# Nanobody design against an enterococcal AcrR family regulator

The target, an AcrR family transcriptional regulator from an unclassified Enterococcus: MVRTKKIYREHLLHGAYQLVVNDGFKHFHARNVAKQIQCSTQPIYREFENLKEFKDSLCVFIIQKVENFFKKHPIDDLDALSHTIAAYSKKYPKEFQRFFIEDNQCSEYLENYIRNHFEKVMKDSDYADMPQEKKDSTFKLFWYYTIGRLTLQTNQDMPQENCEHLLVSSK

The starting nanobody (VHH): QVQLVESGGGLVRTGGSLRLSCAASGSIVDIFRAKWYRQAPGLQREWIATIRFFGENDYASSVEGRFTGSRENEETVYLYLNNLEPEDTAVYYCEVLLWGDSPTYWGQGTQVTVSS

Here is the predicted structure of the unmutated complex.
């Protein structure tokens, strides 16, 4: 008699991941996840109060995967951070599209995760004393530039060192 | 095409230790969950451990406290076998579920022999 909430939660989240990666968030419903893993919808509603909580849990689930990838890459400046995001998007193109680009909620979780890396890089740089307000606007430019460049595959010729230009005007 | 290779088996004396490795290779490999099994001569294959991406690992009562699993990276998991006894003599197998995949993959097994 072996049954735990951890086992069912993990299985449900993996099924939701498969569904979203293959078919997108427009198909993210309890019935479709249940079909993906060949079960009824009852385990889903037993484990998650509602679809929003299920989606929140999926976004957190993905951040853990992204962190494991990022741990393998030294990130000591903005170009390295941009290169790491690009490397992730190249290795996991469907995950990048679904979670970084297509869904506002998961994208917000991932943006906050990347901001933590940005703040660490800035703290250890010549720009450590930049006012926080300016760091925040610089991060938004970095984020939109990186996401925009990676979303537009045919125009990804630009060198990664262009990220340092975001900082030059403050010196 | 995904391939699994178990390694780290060998001959060891009672009370000894070994580290088994389960390594996946292929164009896109990212282990979501790994299970370890063993099969002693003349016996059925026995589940002994489940190694998870997140959450706690699970162990069969026969090995709990002596065996510890861990994840090395996206492609490799380990099983540390401590305080080995002759009854632990078996071929050890790894079954892997990859992120976003439905079928599981099996390796060829690695022999562990524990002598008195």
């Amino acid at each position: 008699m072996v049954r735990t909430k951890k086992i069912y939660r993990e299985h449900l989240l993996h099924g939701a991941y498969q569904l979203v990666v293959n078919d997108g968030f427009k198909h993210f419903h309890a019935r479709n996840v249940a079909k993906q893993i060949q079960c009824s919808t009852q385990p889903i509603y037993r484990e998650f109060e509602n679809l929003k909580e299920f989606k929140d849990s999926l976004c957190v689930f993905i951040i853990q995967k992204v962190e494991n990838f990022f741990k393998k890459h030294p990130i000591d400046d903005l170009d390295a951070l941009s290169h790491t995001i690009a490397a992730y998007s190249k290795k996991y193109p469907k995950e990048f599209q679904r979670f970084f680009i297509e869904d506002n909620q998961c994208s917000e979780y991932l943006e906050n995760y990347i901001r933590n890396h940005f703040e660490k890089v800035m703290k250890d740089s010549d720009y450590a004393d930049m006012p926080q307000e300016k760091k925040d606007s610089t991060f938004k430019l970095f984020w939109y530039y990186t996401i925009g460049r990676l979303t537009l595959q045919t125009n990804q010729d630009m060198p990664q060192e262009n990220c340092e230009h975001l900082l030059v005007s403050s010196k | 095409q995904v391939q699994l290779v178990e390694s780290g088996g060998g001959l060891v004396r009672t009370g000894g230790s070994l580290r088994l490795s389960c390594a996946a290779s292929g164009s896109i490999v990212d282990i979501f969950r790994a299970k370890w099994y063993r099969q002693a001569p003349g016996l059925q294959r026995e589940w002994i451990a489940t190694i998870r991406f997140f959450g706690e690992n699970d162990y069969a009562s026969s090995v709990e406290g002596r065996f510890t699993g861990s994840r090395e990276n996206e492609e490799t998991v380990y099983l540390y076998l401590n305080n080995l006894e002759p009854e632990d003599t078996a071929v050890y197998y790894c079954e892997v579920l990859l992120w976003g995949d439905s079928p599981t993959y099996w390796g060829q097994g690695t022999q562990v022999t524990v002598s008195s």

The site was a mostly helical surface where the target's His14, Tyr17 and Phe61 lay among polar residues such as Glu10, Gln18, Gln64 and Lys65. All three nanobody CDR loops touched it. Nothing was measured: the structures and all effects on binding were computed predictions.

Residues are numbered sequentially along each chain, not by an antibody scheme. Each round mutated the baseline, the best design so far, and was compared with it.

Round 1. With asparagine in place of Asp30 (CDR1) and lysine in place of Ser102 (CDR3), the nanobody was expected to be a far weaker binder. Asp30 had formed a salt bridge with target Lys65 and a hydrogen bond to target Tyr92, while Ser102 had hydrogen-bonded to target Gln18. No reliable pose emerged. Neutral asparagine cannot form the salt bridge, although either mutation could have been responsible.

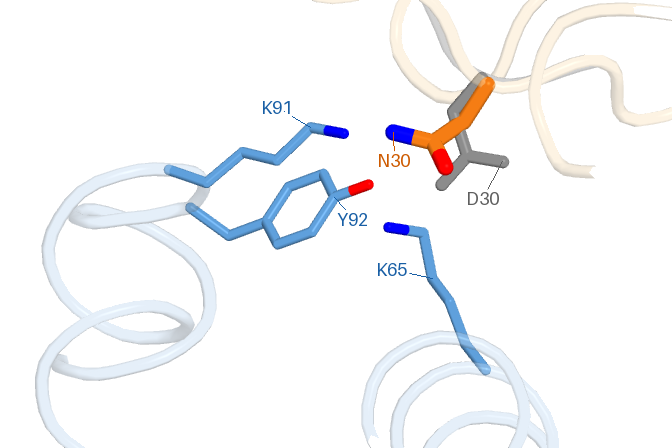
Asparagine in place of Asp30, overlaid on the baseline pose, with the old side chain gray, the new one orange, and target Lys65, Lys91 and Tyr92 blue. Only one of the repeated predictions is pictured each time, with dashes for its possible hydrogen bonds; the text counts only contacts that most of the models share.

Round 2. Glutamine in place of Leu98 and valine in place of Trp99, both in CDR3, were expected to make a much weaker binder. The backbone of Leu98 had hydrogen-bonded to target His14, and Trp99 had rested against target Tyr17, Phe61 and Lys65. The variant could not be placed with confidence; valine was probably too small to cover that patch.

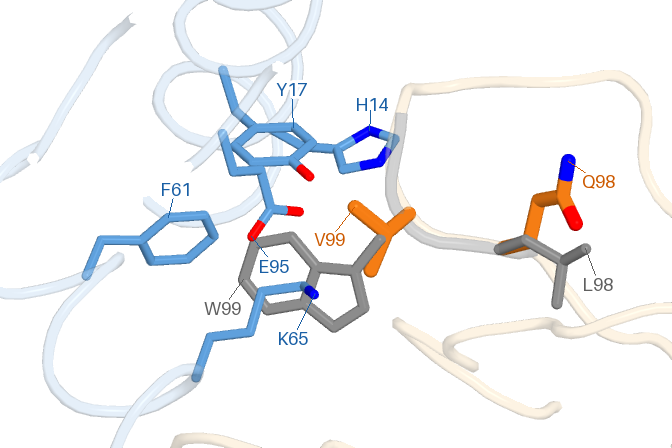
Glutamine in place of Leu98 and valine in place of Trp99, overlaid near target His14, Tyr17 and Phe61.

Round 3. Arginine in place of Asp30, alone, gave what was expected to be a far weaker binder. The new contacts were uncertain, but reversing the charge beside target Lys65 plausibly turned attraction into repulsion.

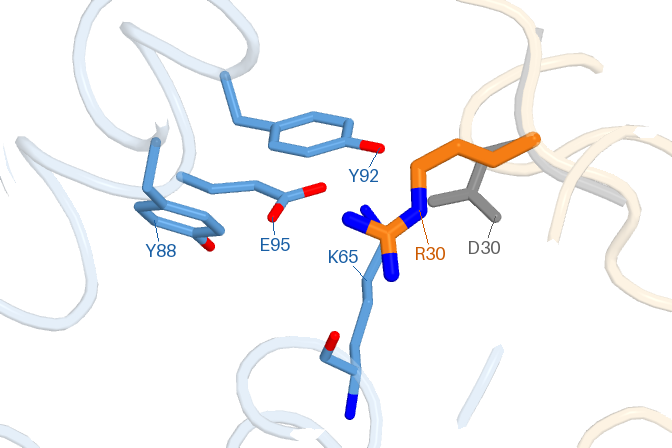
Arginine in place of Asp30, overlaid near target Lys65 and Tyr92.

Round 4. From tryptophan in place of Phe54 (CDR2) and phenylalanine in place of Leu97 (CDR3), a much weaker binder was expected. Phe54 had lain against target Phe61 and Gln64, and Leu97 against target His14. Either larger side chain may have crowded the interface, though there was no dependable pose to show it.

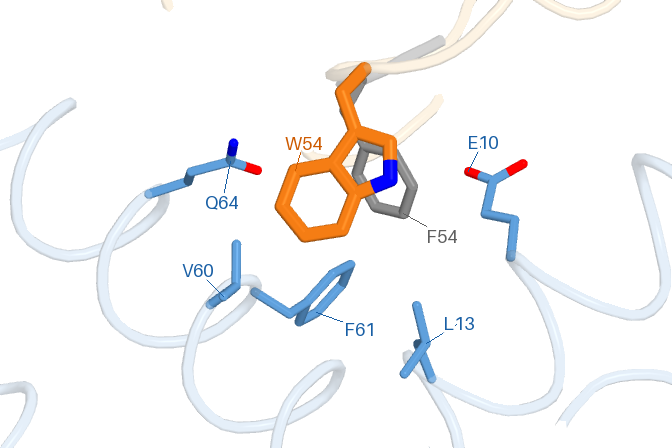
Tryptophan in place of Phe54, with target Glu10, Phe61 and Gln64.

Round 5. Isoleucine in place of Leu97 was expected to give a weaker binder. The modelled complex became uncertain. Isoleucine matches leucine in size but branches nearer the backbone, so shape may have mattered in the contact with target His14.

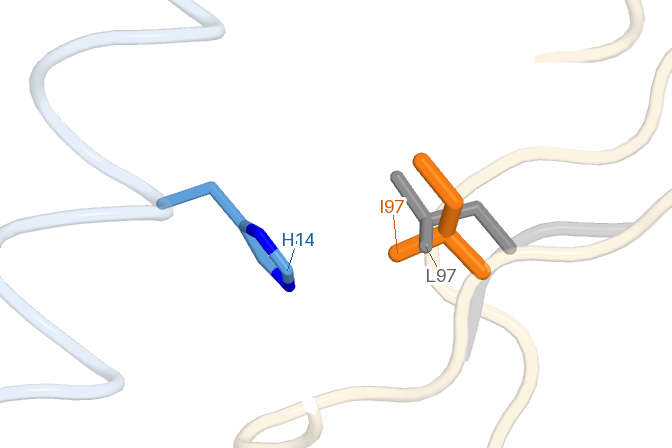
Isoleucine in place of Leu97, beside target His14.

Round 6. The variant with leucine in place of Phe32 (CDR1) and asparagine in place of Asp101 (CDR3) was expected to be a far weaker binder. It had no trustworthy pose. Phe32 had contacted target Glu10, His14 and Phe61, whereas Asp101 only grazed target His14 and Gln18, making the lost ring the likelier, though unproven, cause.

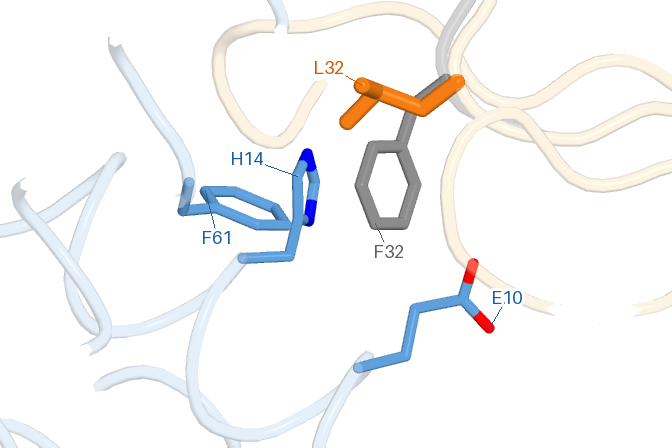
Leucine in place of Phe32, overlaid near target Glu10, His14 and Phe61.

Round 7. Leucine in place of Phe53 (CDR2) came with histidine in place of Trp99, and a much weaker binder was expected. Phe53 had leaned on target Gln64, Lys65 and Asn68, and Trp99 on the patch around target Tyr17. Both replacements were smaller and presumably buried less surface, but their placement was unresolved.

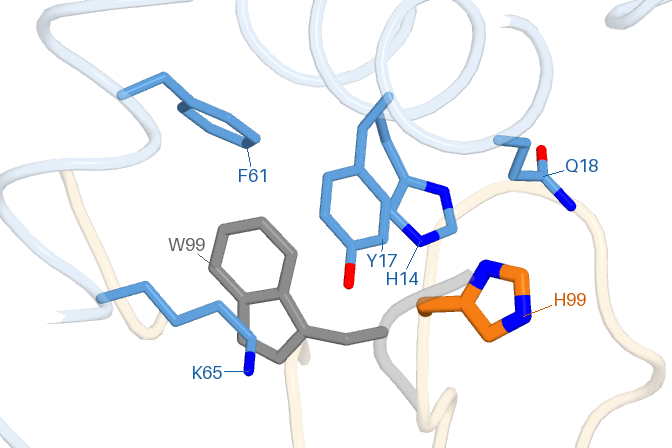
Histidine in place of Trp99, overlaid near target Tyr17, Phe61 and Lys65.

Round 8. With tyrosine in place of Phe53 and methionine in place of Glu56, both in CDR2, the design was expected to be a stronger binder. Tyr53 stayed against target Lys65 and Asn68, left Gln64 and added a hydrogen bond to Asn68. Glu56 had only brushed target Lys6, but Met56 lay along target Arg3, Lys6 and Ile7. The backbones of binder Met56 and Asn57 hydrogen-bonded to that arginine, and binder Ile28 met target Pro93. These gains apparently outweighed a cost at binder Arg52, which lost its salt bridge to target Glu10 and sat near the like-charged Arg3. Both mutations entered the baseline.

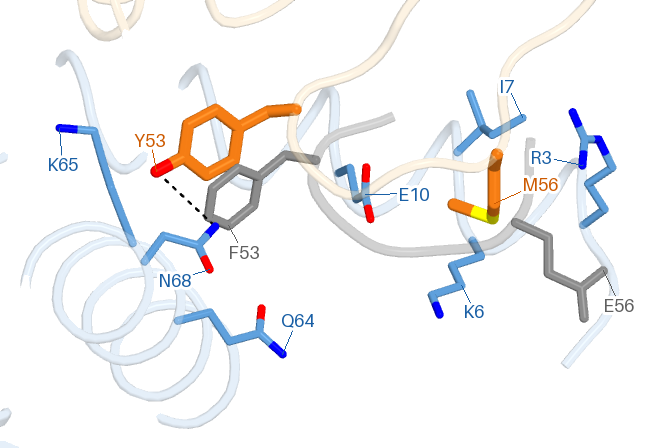
Tyrosine in place of Phe53 and methionine in place of Glu56, with target Arg3, Lys6, Ile7 and Asn68.

Round 9. Lysine in place of Arg52 (CDR2) and tyrosine in place of Ser102 were expected to yield a far weaker binder. Arg52 had rested on target Ile7, and Ser102 had bonded to target Gln18. Lysine kept the positive charge and tyrosine added bulk, but without a credible pose the contacts did not explain the result.

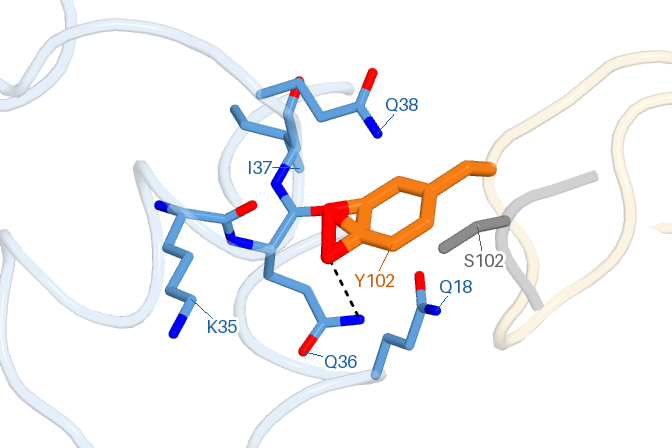
Tyrosine in place of Ser102, with target Gln18 and Gln36.

Round 10. Glutamate in place of Arg33 (CDR1) was expected to make a stronger binder. The arginine had held no steady contact, whereas Glu33 hydrogen-bonded to target His11, and binder Trp99 gained contact with target His14. A carboxylate can accept a hydrogen bond from histidine, which probably explained the benefit. The mutation was carried forward.

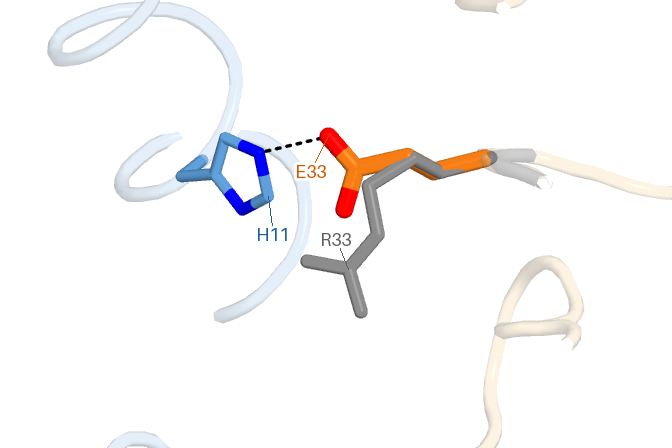
Glutamate in place of Arg33, beside target His11.

Round 11. With phenylalanine in place of Tyr53 and glutamine in place of Phe54, a much weaker binder was expected. Phe53 touched target Phe61, Gln64 and Lys65 but no longer Asn68. Gln54 hydrogen-bonded to target Gln64 and, through its backbone, to target Glu10, while giving up contact with Phe61. Binder Arg52 left target Ile7, and binder Met56 lost its backbone bond to target Arg3. The new polar bonds seemed not to repay these losses.

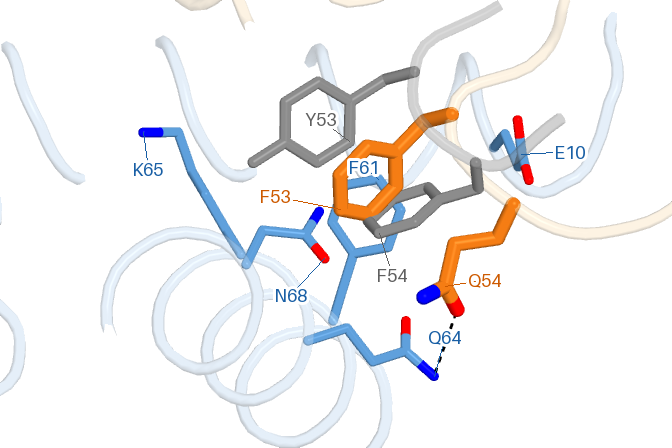
Phenylalanine in place of Tyr53 and glutamine in place of Phe54, with target Phe61, Gln64 and Asn68.

Round 12. Glutamine in place of Phe54, by itself, was also expected to give a far weaker binder. No convincing pose was found. This mutation was thus enough for a large predicted loss, probably because it removed the ring that met target Phe61.

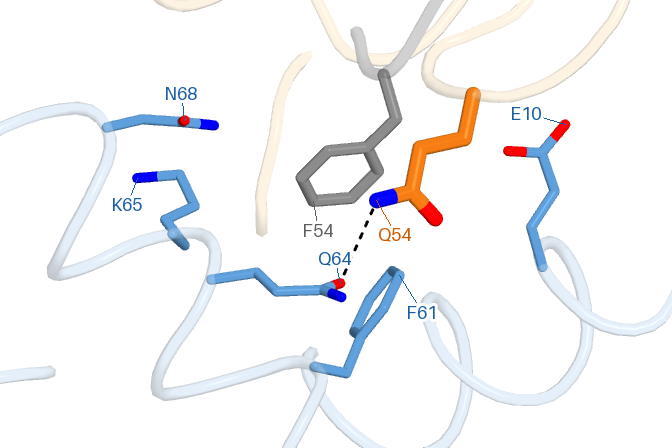
Glutamine in place of Phe54, with target Phe61 and Gln64.

Round 13. A design with threonine in place of Asp30 and isoleucine in place of Tyr53 was expected to be a much weaker binder. Both old residues had engaged target Lys65, one by charge and one by close packing. The mutations may have loosened both holds, though the new arrangement was uncertain.

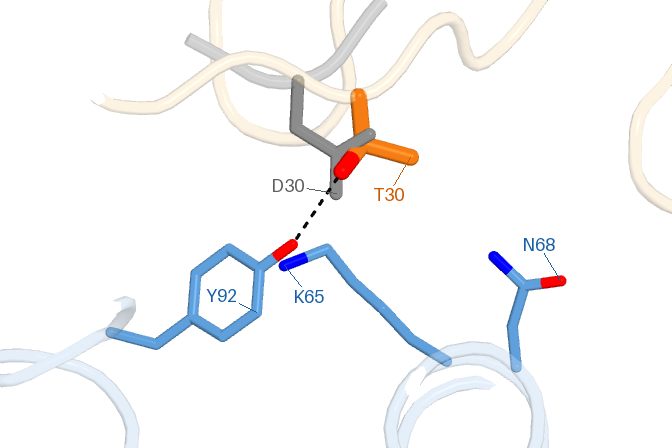
Threonine in place of Asp30, with target Lys65, Asn68 and Tyr92.

Round 14. From leucine in place of Gly100 and lysine in place of Asp101, both in CDR3, a stronger binder was expected. Gly100 had offered only a backbone hydrogen bond to target His14, while Leu100 reached target Tyr17, Val21 and Glu95. Lys101, like the aspartate, made little contact. The loop gained backbone bonds from Leu98 to target Gln18 and from Trp99 to target His14 and Gln18, although binder Glu74 parted from target Lys91 and binder Ser102 from target Gln36. Covering a hydrophobic patch was a plausible source of the gain, but neither mutation was tried alone. Both were kept.

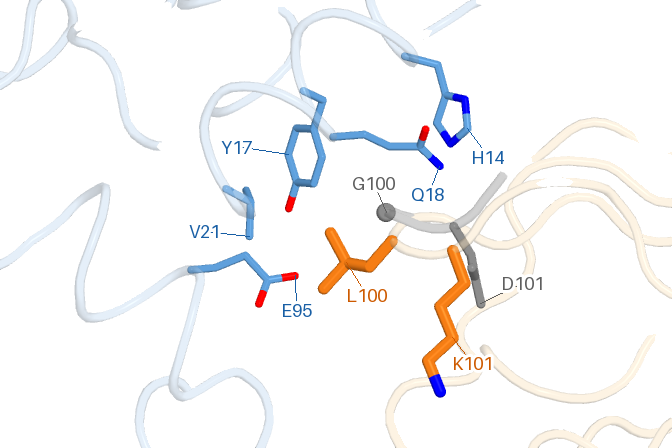
Leucine in place of Gly100 and lysine in place of Asp101, with target Tyr17, Gln18 and Val21.

Round 15. Glutamine in place of Asp58 (CDR2) and tyrosine in place of Leu100 were expected to produce a weaker binder. Asp58 had formed a salt bridge with target Arg3, which Gln58 scarcely reached. Tyr100 kept the leucine's partners and added target Tyr92, while the salt bridge to target Lys91 passed from binder Glu75 to Glu74. Losing the charge pair with Arg3 may have outweighed the extra packing.

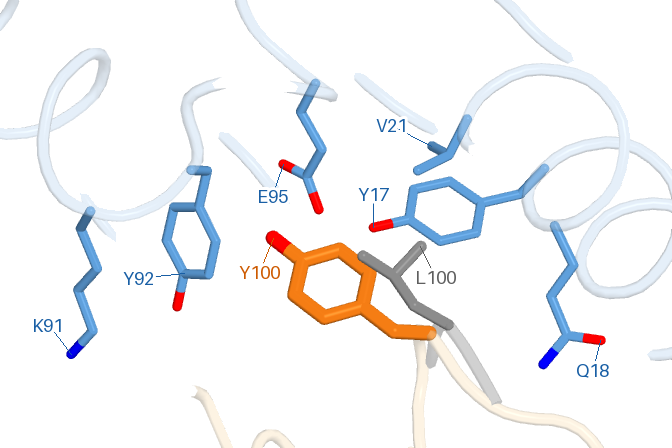
Tyrosine in place of Leu100, with target Tyr17, Val21, Tyr92 and Glu95.

Round 16. With tryptophan in place of Met56 and tyrosine in place of Trp99, the nanobody was expected to be a far weaker binder. It could not be positioned reliably. A rigid ring may have fitted less well than methionine along target Arg3, Lys6 and Ile7, or tyrosine may have failed to span target His14, Tyr17, Phe61 and Lys65.

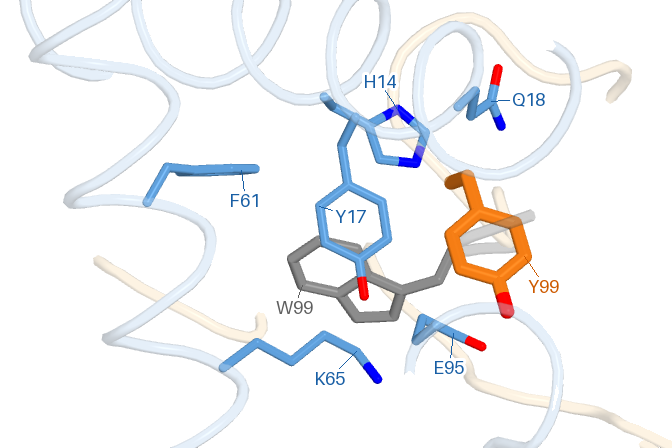
Tyrosine in place of Trp99, overlaid near target His14, Tyr17 and Phe61.

Round 17. Lysine in place of Tyr53 and tyrosine in place of Leu98 were expected to make a much weaker binder. Tyr53 had contacted target Lys65 and Asn68, and the Leu98 backbone had bonded to target His14 and Gln18. With no clear pose, repulsion from Lys65 and distortion of CDR3 both remained possible.

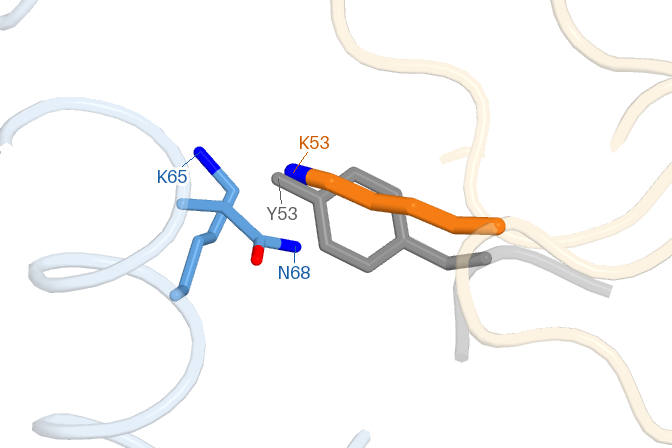
Lysine in place of Tyr53, overlaid near target Lys65 and Asn68.

The best design came from round 14, carried Glu33, Tyr53, Met56, Leu100 and Lys101, and was expected to be a far stronger binder than the starting nanobody. Its interface was modelled with confidence.

Final sequence: QVQLVESGGGLVRTGGSLRLSCAASGSIVDIFEAKWYRQAPGLQREWIATIRYFGMNDYASSVEGRFTGSRENEETVYLYLNNLEPEDTAVYYCEVLLWLKSPTYWGQGTQVTVSS

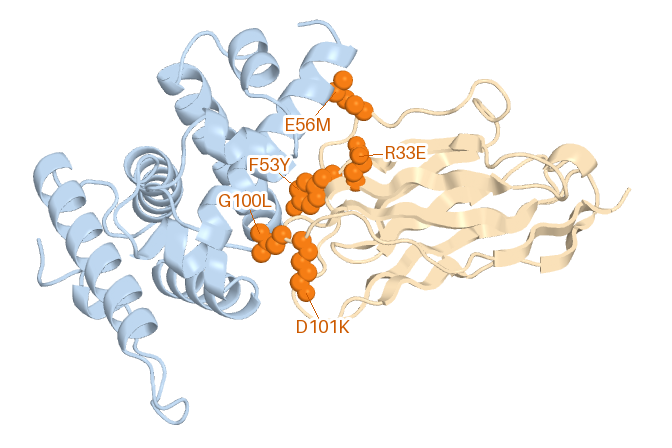
The final complex, with the target pale blue, the binder pale orange and the mutated side chains as orange spheres.

The predictions favored an aromatic core on the binder, with Phe32, Phe54 and Trp99 around target Phe61 and Tyr53 against target Lys65 and Asn68. Aliphatic side chains flanked it: Met56 by target Ile7, Leu97 on target His14, and Leu100 on target Tyr17 and Val21. The CDR3 backbone bonded to target His14 and Gln18.

Around this core they favored acidic binder residues, pairing Asp30, Glu33 and Asp58 with target Lys65, His11 and Arg3, and framework Glu74 and Glu75 with target Lys72 and Lys91. Single mutations argued against arginine at binder position 30, glutamine at 54 and isoleucine at 97. Every replacement of Trp99 was also disfavored, though each came with a second mutation.